Side-chain edits in a nanobody against ribosomal protein uS17

The target is bacterial small ribosomal subunit protein uS17.

Target sequence: MSKKILKGKVVSAKMQKTVVVAVELPKKHPIYGKMVKNTRRFKARIDNPIKEGDEVVIEECRPLSKEVTWIVTENLSEGKK

Starting nanobody, numbered sequentially along the chain: EVQLVESGGGVVQPGGSLRLSCAASGFTLRRHLMYWYRQAAGIERELIAAILGPRMIRYVDSVKGRFTISRDNSENTMYLQMNSLRAEDTGLYYCARLDVSIFEFRPDIEMDSWGQGTLVTVSS

Structure prediction before any mutation:
């Protein structure tokens, strides 16, 4: 499996057809050796309206532009709950 | 406090069907990666299916087309519908939770939480 699939939260939905998704990723601390969380932000293409605060699934894709290398494949906030 | 409770196991004839349930408490099931595993006697626990969302579901080849994973967010419960059961499907079935943001589908993932399992016996 070569494509990465991540779960994150939309932190910006101000761009046309693109959202910014914050993803908490585990990272091993180089000195203490225990796992810590590191938040990364990814630009992802959308096909449907998505609002700030929604939880989404993003999938890695070929670059659609210099900065957009992800696509939103699911909105986990749809269907309420 | 996180708890996972499987139910719905039983004895069934080959070709029969069972529906397993995994009731979750202490967390919201729809926001987590959820997995089904099974373990036959003398064999290591085997990954069989995973769900992150309604369109992000994966199965191992041995169950694809026969098993269907789903969930009901209003009941905070995950399901495994098992059809066309075979003798080799006999085993203890576990649900498991993974509290990370990266979706992986491989047998050696270390899960955060496990249920206690429900026994499925397919008798010939």
């Amino acid at each position: 499996m070569s494509k990465k699939i991540l779960k994150g939260k939309v932190v910006s939905a101000k761009m046309q057809k693109t959202v910014v998704v914050a993803v908490e990723l585990p990272k091993k601390h180089p000195i203490y050796g225990k796992m810590v969380k590191n938040t990364r932000r990814f630009k992802a293409r959308i096909d449907n309206p998505i609002k700030e605060g929604d939880e989404v699934v993003i999938e890695e894709c070929r670059p659609l532009s210099k900065e957009v290398t992800w696509i939103v494949t699911e909105n986990l906030s749809e269907g309420k709950k | 406090e996180v708890q996972l409770v499987e139910s719905g196991g039983g004895v069934v004839q080959p070709g029969g069907s069972l529906r397993l349930s995994c009731a979750a408490s202490g967390f919201t099931l729809r926001r987590h990666l959820m997995y089904w595993y099974r373990q036959a006697a003398g064999i290591e626990r085997e990954l069989i299916a995973a769900i992150l969302g309604p369109r992000m579901i994966r199965y191992v080849d041995s169950v694809k087309g026969r098993f269907t994973i789903s969930r009901d967010n209003s009941e905070n419960t995950m399901y495994l519908q098992m059809n066309s059961l075979r003798a080799e499907d006999t085993g203890l079935y576990y649900c498991a939770r993974l509290d990370v943001s990266i979706f992986e589908f491989r047998p050696d993932i270390e899960m955060d939480s496990w249920g206690q399992g429900t026994l499925v016996t397919v008798s010939s």

All structures and changes in binding described here are computed, not measured.

Round 1 makes the edit G53Y in the binder's CDR2, where the glycine only grazes the target's E74 and L76. The sequence containing G53Y is predicted to bind more loosely than the starting design. The variant cannot be placed reliably on the target, but a plausible reading is that a large ring does not fit where there was no side chain.

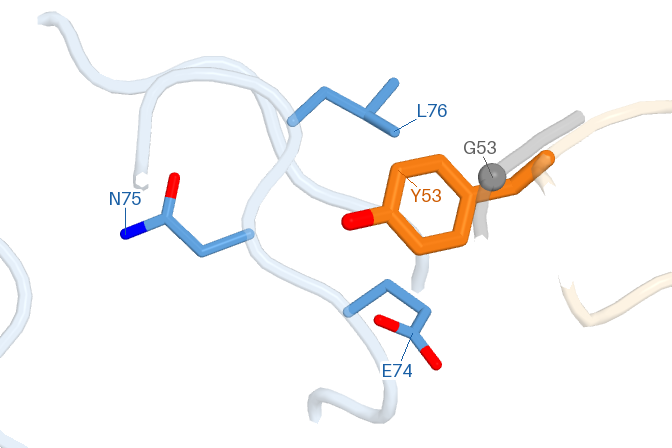
G53Y near the target's E74 and L76, with the old residue in gray, the new one in orange and target residues in blue. Throughout, dashed lines are the polar contacts of just the one model drawn; the text goes by what most predictions agree on, which may be fewer bonds.

Round 2 returns to the starting design for L52Q, replacing a CDR2 leucine that rests against the target's V57. Predicted affinity worsens. No dependable structure emerges, though a polar amide is probably a poorer partner for valine than leucine's hydrocarbon is.

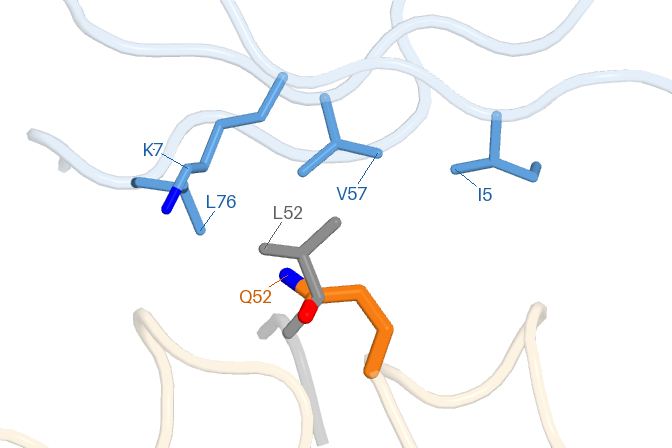
L52Q among the target's I5, K7, V57 and L76.

Round 3 tries S101V+I102H+F103W in CDR3. The binder's S101 and F103 form backbone-to-backbone hydrogen bonds with the target's K7 and I5 respectively, as neighboring strands do. S101 also bonds to the backbone of target E24, F103 lies against I5, and I102 meets target L6, L25 and P26. The predicted result is a large step back from the starting design. The new contacts are uncertain, and the edits may together disturb the strand pairing and the packing around it.

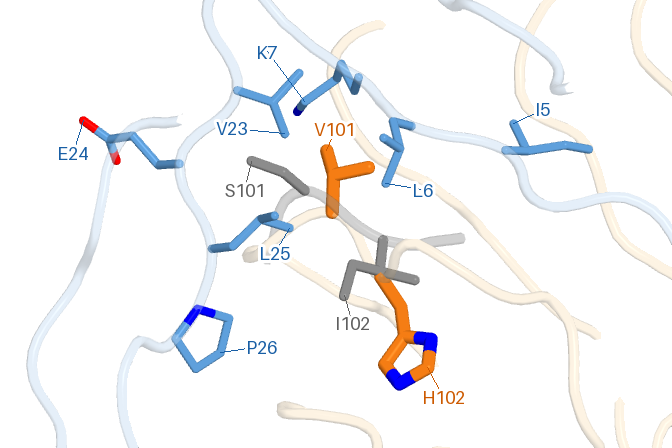
S101V and I102H beside target residues I5 to K7 and V23 to P26.

Round 4 makes M56N in CDR2. The methionine touches the target's I5, and its backbone hydrogen-bonds to target E74. With M56N, the binder is expected to bind more avidly. Asparagine still touches I5, while the bond to E74 is absent, so the contacts do not explain the gain. This variant becomes the best design so far.

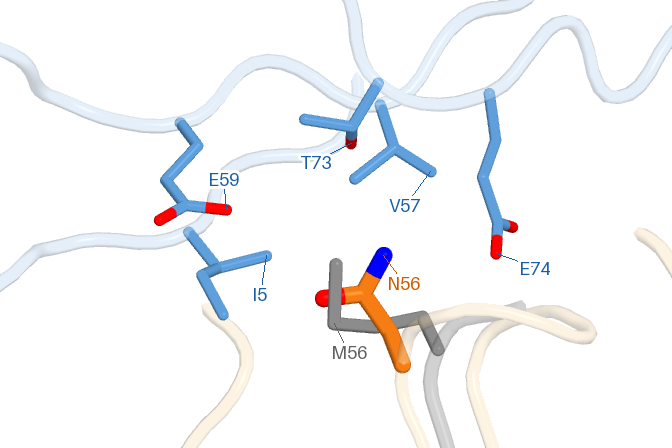
M56N with the target's I5, V57, E59, T73 and E74.

Round 5 adds R30H+G53Y+R55E. The binder's R30, in CDR1, bonds to the backbone of target L76, and G53 grazes target E74. R55, in CDR2, bonds to the backbone of target T73 and holds E74 through packing and its own backbone. This sequence is predicted to bind far more loosely than the best design so far. Its placement is unresolved. G53Y is already unfavorable alone, and a glutamate beside E74 could add charge repulsion.

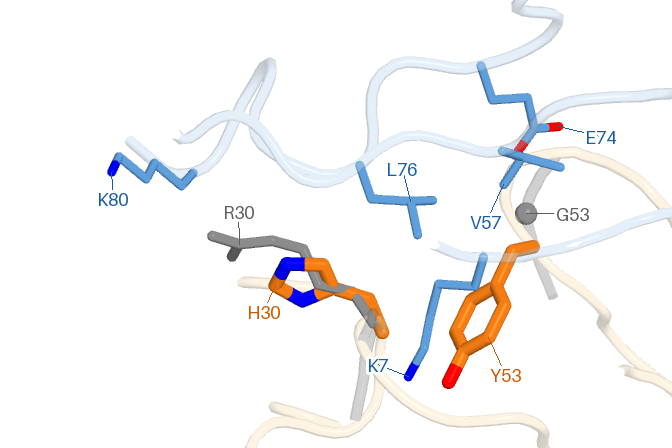
R30H and G53Y, laid onto the earlier design's pose, near the target's E74, L76 and K80.

Round 6 tries L52I+R55H+N56R, all in CDR2. The old residues contact the target at V57, at T73 and E74, and at I5, respectively. Computed affinity worsens sharply. With three edits and no trustworthy structure, this round alone cannot assign the loss.

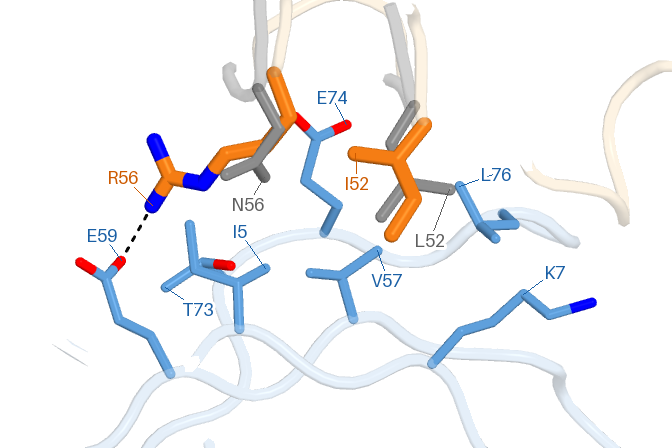
N56R and L52I near the target's I5, V57 and E74.

Round 7 makes N56R alone, replacing the asparagine that sits against target I5. The prediction is a large regression from the best design so far. The new contacts cannot be established, but this edit could be enough to account for round 6. Arginine's long, charged side chain may be hard to accommodate beside I5, even with the target's acidic E74 nearby.

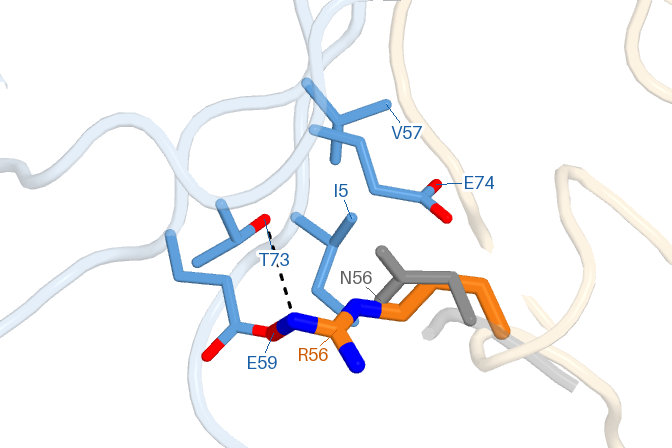
N56R with the target's I5, E59 and E74.

Round 8 makes V100S in CDR3, where the valine only brushes target K7. With V100S, the binder is expected to hold the target more tightly. Serine makes just as little contact, so any benefit is probably indirect, perhaps through the shape or solvation of the loop. The best design so far now carries M56N+V100S.

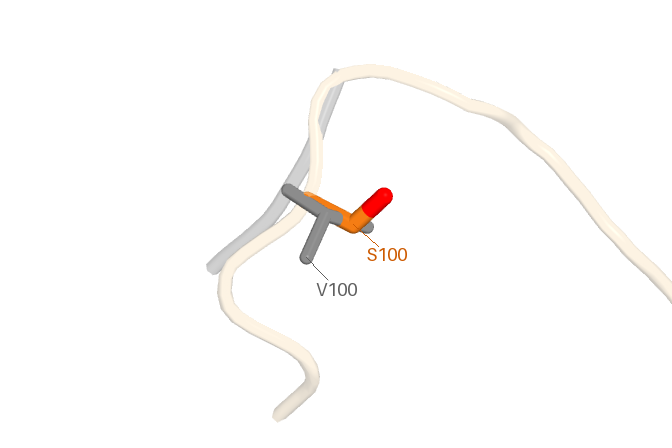
V100S, with no target residue close enough to be drawn.

Round 9 tries L52S+P54H+S101W. The binder's L52 now lies against target K7 and V57, P54 in CDR2 skims target E74, and S101 bonds to the target backbone at K7 and E24. The sequence containing these edits is predicted to bind far more loosely. No clear binding arrangement is found. Shrinking L52 may remove useful packing, and tryptophan may crowd the paired backbones, but neither effect is isolated.

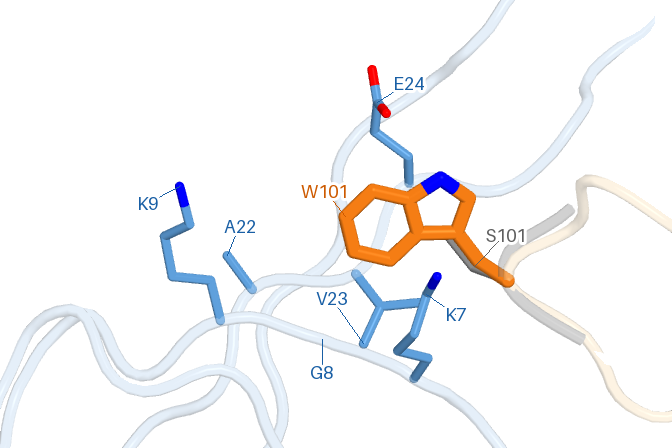
S101W beside target residues K7 to K9 and A22 to E24.

Round 10 makes S100R+S101R+I102M. The binder's S100 brushes target K7, S101 bonds to K7 and target E24, and I102 nestles against target L6 and L25. Modelled affinity falls steeply. R101 keeps the backbone bond to K7 and presses on K7 and target V23, but it loses the bond to E24 and puts a positive charge close to the lysine. M102 reaches only L6. Elsewhere, the binder's R31 loses its packing with target E55, as L52 does with K7. Repulsion and poorer hydrophobic fit probably share the blame.

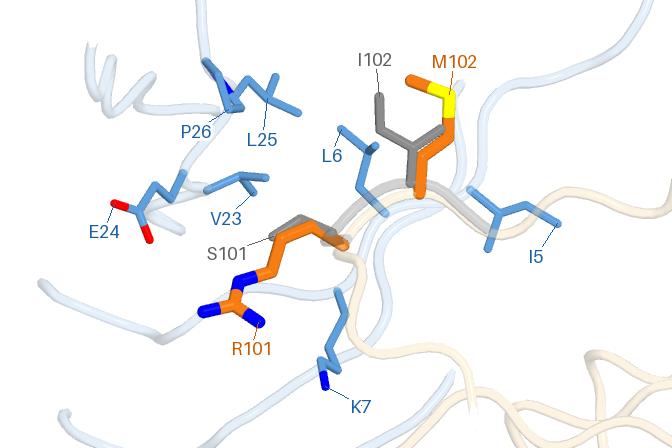
S101R and I102M near the target's L6, K7, V23, E24 and L25.

Round 11 makes N56L. In the best design so far, this asparagine hydrogen-bonds to target E74. The prediction shows essentially no change. Leucine rests on target I5 instead, and the binder's L52 gains contact with target L76, suggesting an even trade of a polar bond for nonpolar packing. N56 stays.

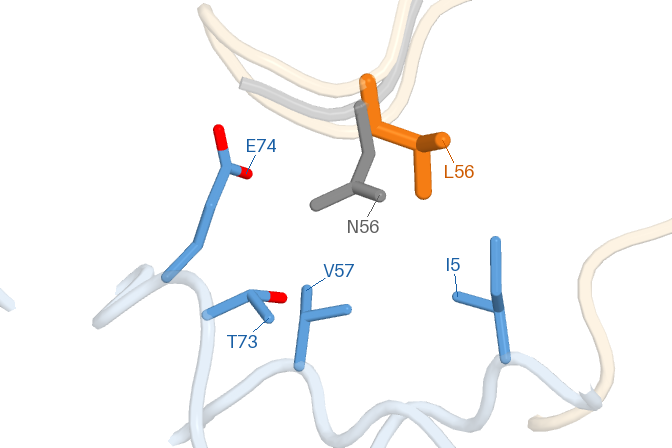
N56L with the target's I5, V57, T73 and E74.

Round 12 makes R30Q, where the arginine now has only glancing contact with the target's L76 and K80. With R30Q, the binder is expected to bind much as before. Glutamine bonds to the L76 backbone, but such a bond to a loop may do little more than replace one to water. The edit is not kept.

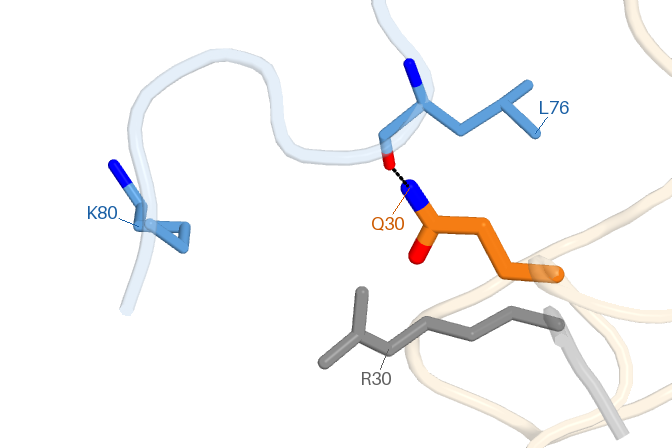
R30Q beside the target's L76 and K80.

Round 13 makes L52Y, replacing the leucine that lies against target K7 and V57. The sequence containing L52Y is predicted to bind more loosely. Tyrosine keeps both contacts and adds target I5, yet the binder's R31 and R55 lose their packing with target E55 and E74. The ring may gain its local contact by pushing neighboring parts of the interface apart.

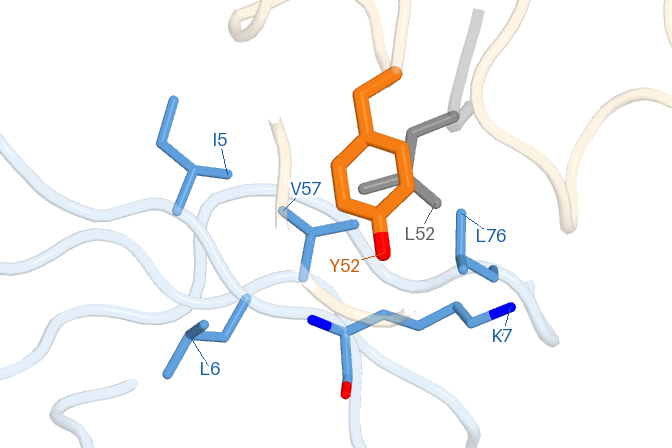
L52Y among the target's I5, K7, V57 and L76.

Round 14 makes H32F in CDR1, where the histidine scarcely reaches target K7. Predicted affinity holds about steady. Phenylalanine is equally marginal, which suggests that neither ring contributes much, and H32 is retained.

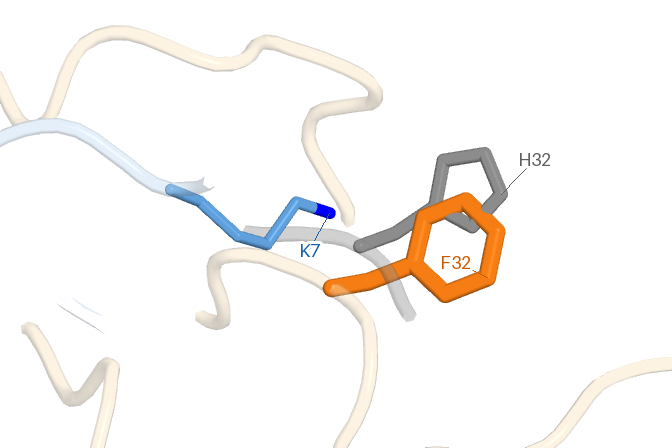
H32F near the target's K7.

Round 15 tries R31L+P54R+N56Q. The binder's R31, in CDR1, lies along target E55, forms a salt bridge with it, and bonds through its own backbone to target K7. P54 skims target E74, and N56 hydrogen-bonds to it. The prediction is an improvement on the best design so far. L31 gives up the salt bridge but keeps the K7 bond and touches both E55 and target L76. R54 bonds to E74 through its backbone and takes over the packing there from R55, while Q56 settles against target I5. Replacing proline frees a backbone NH, and leucine suits a nonpolar neighbor like L76, so either may help, although no single edit can be credited. All three are carried forward.

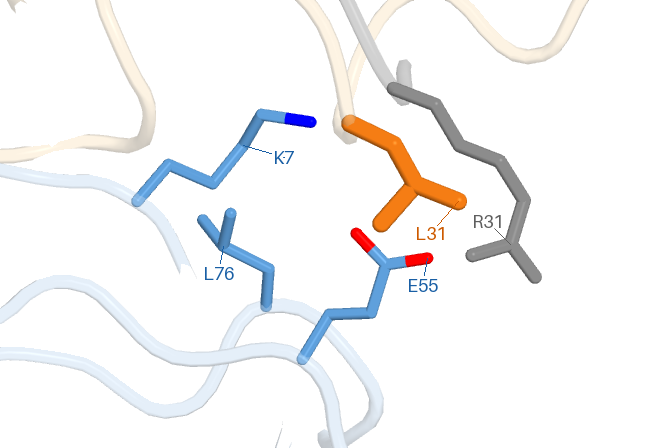
R31L with the target's K7, E55 and L76.

Round 16 makes R55S. The arginine bonds to the backbone of target T73 and, through its own backbone, to target E74. With R55S, the binder is expected to bind about as avidly as before. Serine keeps the backbone bond to E74 and exchanges the T73 bond for another to E74, which may balance out. R55 stays.

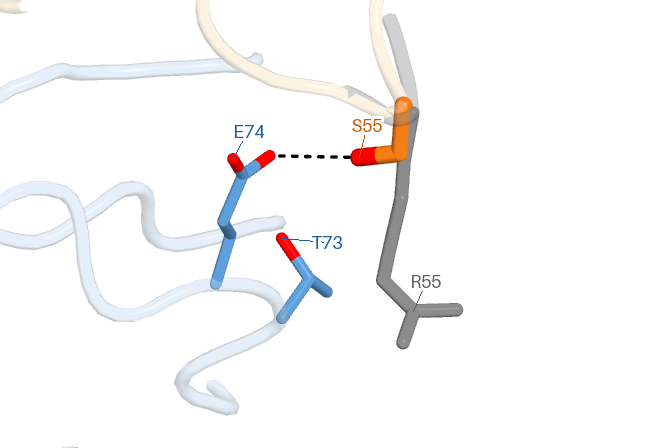
R55S beside the target's T73 and E74.

The best design overall is that of round 15, which differs from the start by R31L+P54R+M56Q+V100S. It is predicted to bind far better than the starting design, and its interface is modelled with moderate confidence.

Final sequence: EVQLVESGGGVVQPGGSLRLSCAASGFTLRLHLMYWYRQAAGIERELIAAILGRRQIRYVDSVKGRFTISRDNSENTMYLQMNSLRAEDTGLYYCARLDSSIFEFRPDIEMDSWGQGTLVTVSS

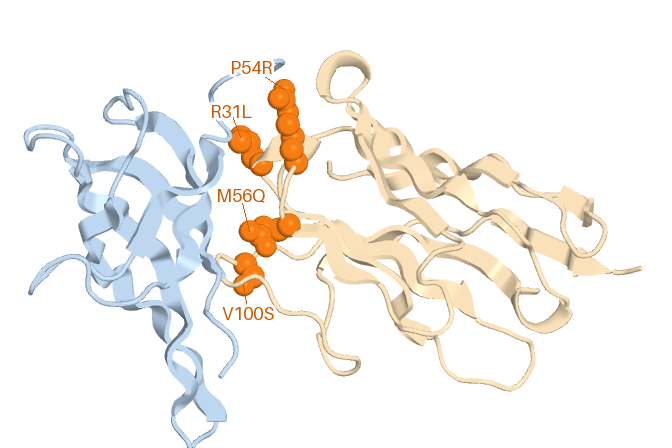
The final complex, with the target in pale blue, the binder in pale orange and the side chains that differ from the start as orange spheres.

The predictions favor a binder whose CDR3 pairs with the target strand from I5 to K7. That pairing comes with a small polar S101, a branched hydrophobic I102 against target L6 and L25, and an aromatic F103 on I5, although these positions are only varied in combination. Beside them, serine is preferred to valine at binder position 100. In CDR1, leucine at 31 serves against target E55 and L76 with no salt bridge, at least alongside R54 and Q56, while positions 30 and 32 tolerate the single edits tried.

In CDR2, the predictions favor leucine at 52 against target K7 and V57, glycine at 53, backbone bonds from 54 and 55 to target E74, and an uncharged residue such as asparagine, leucine or glutamine at 56 near target I5. They disfavor glutamine or tyrosine at 52, tyrosine at 53, arginine at 56, and combinations that bring bulk or positive charge into the CDR3 segment beside the target's K7.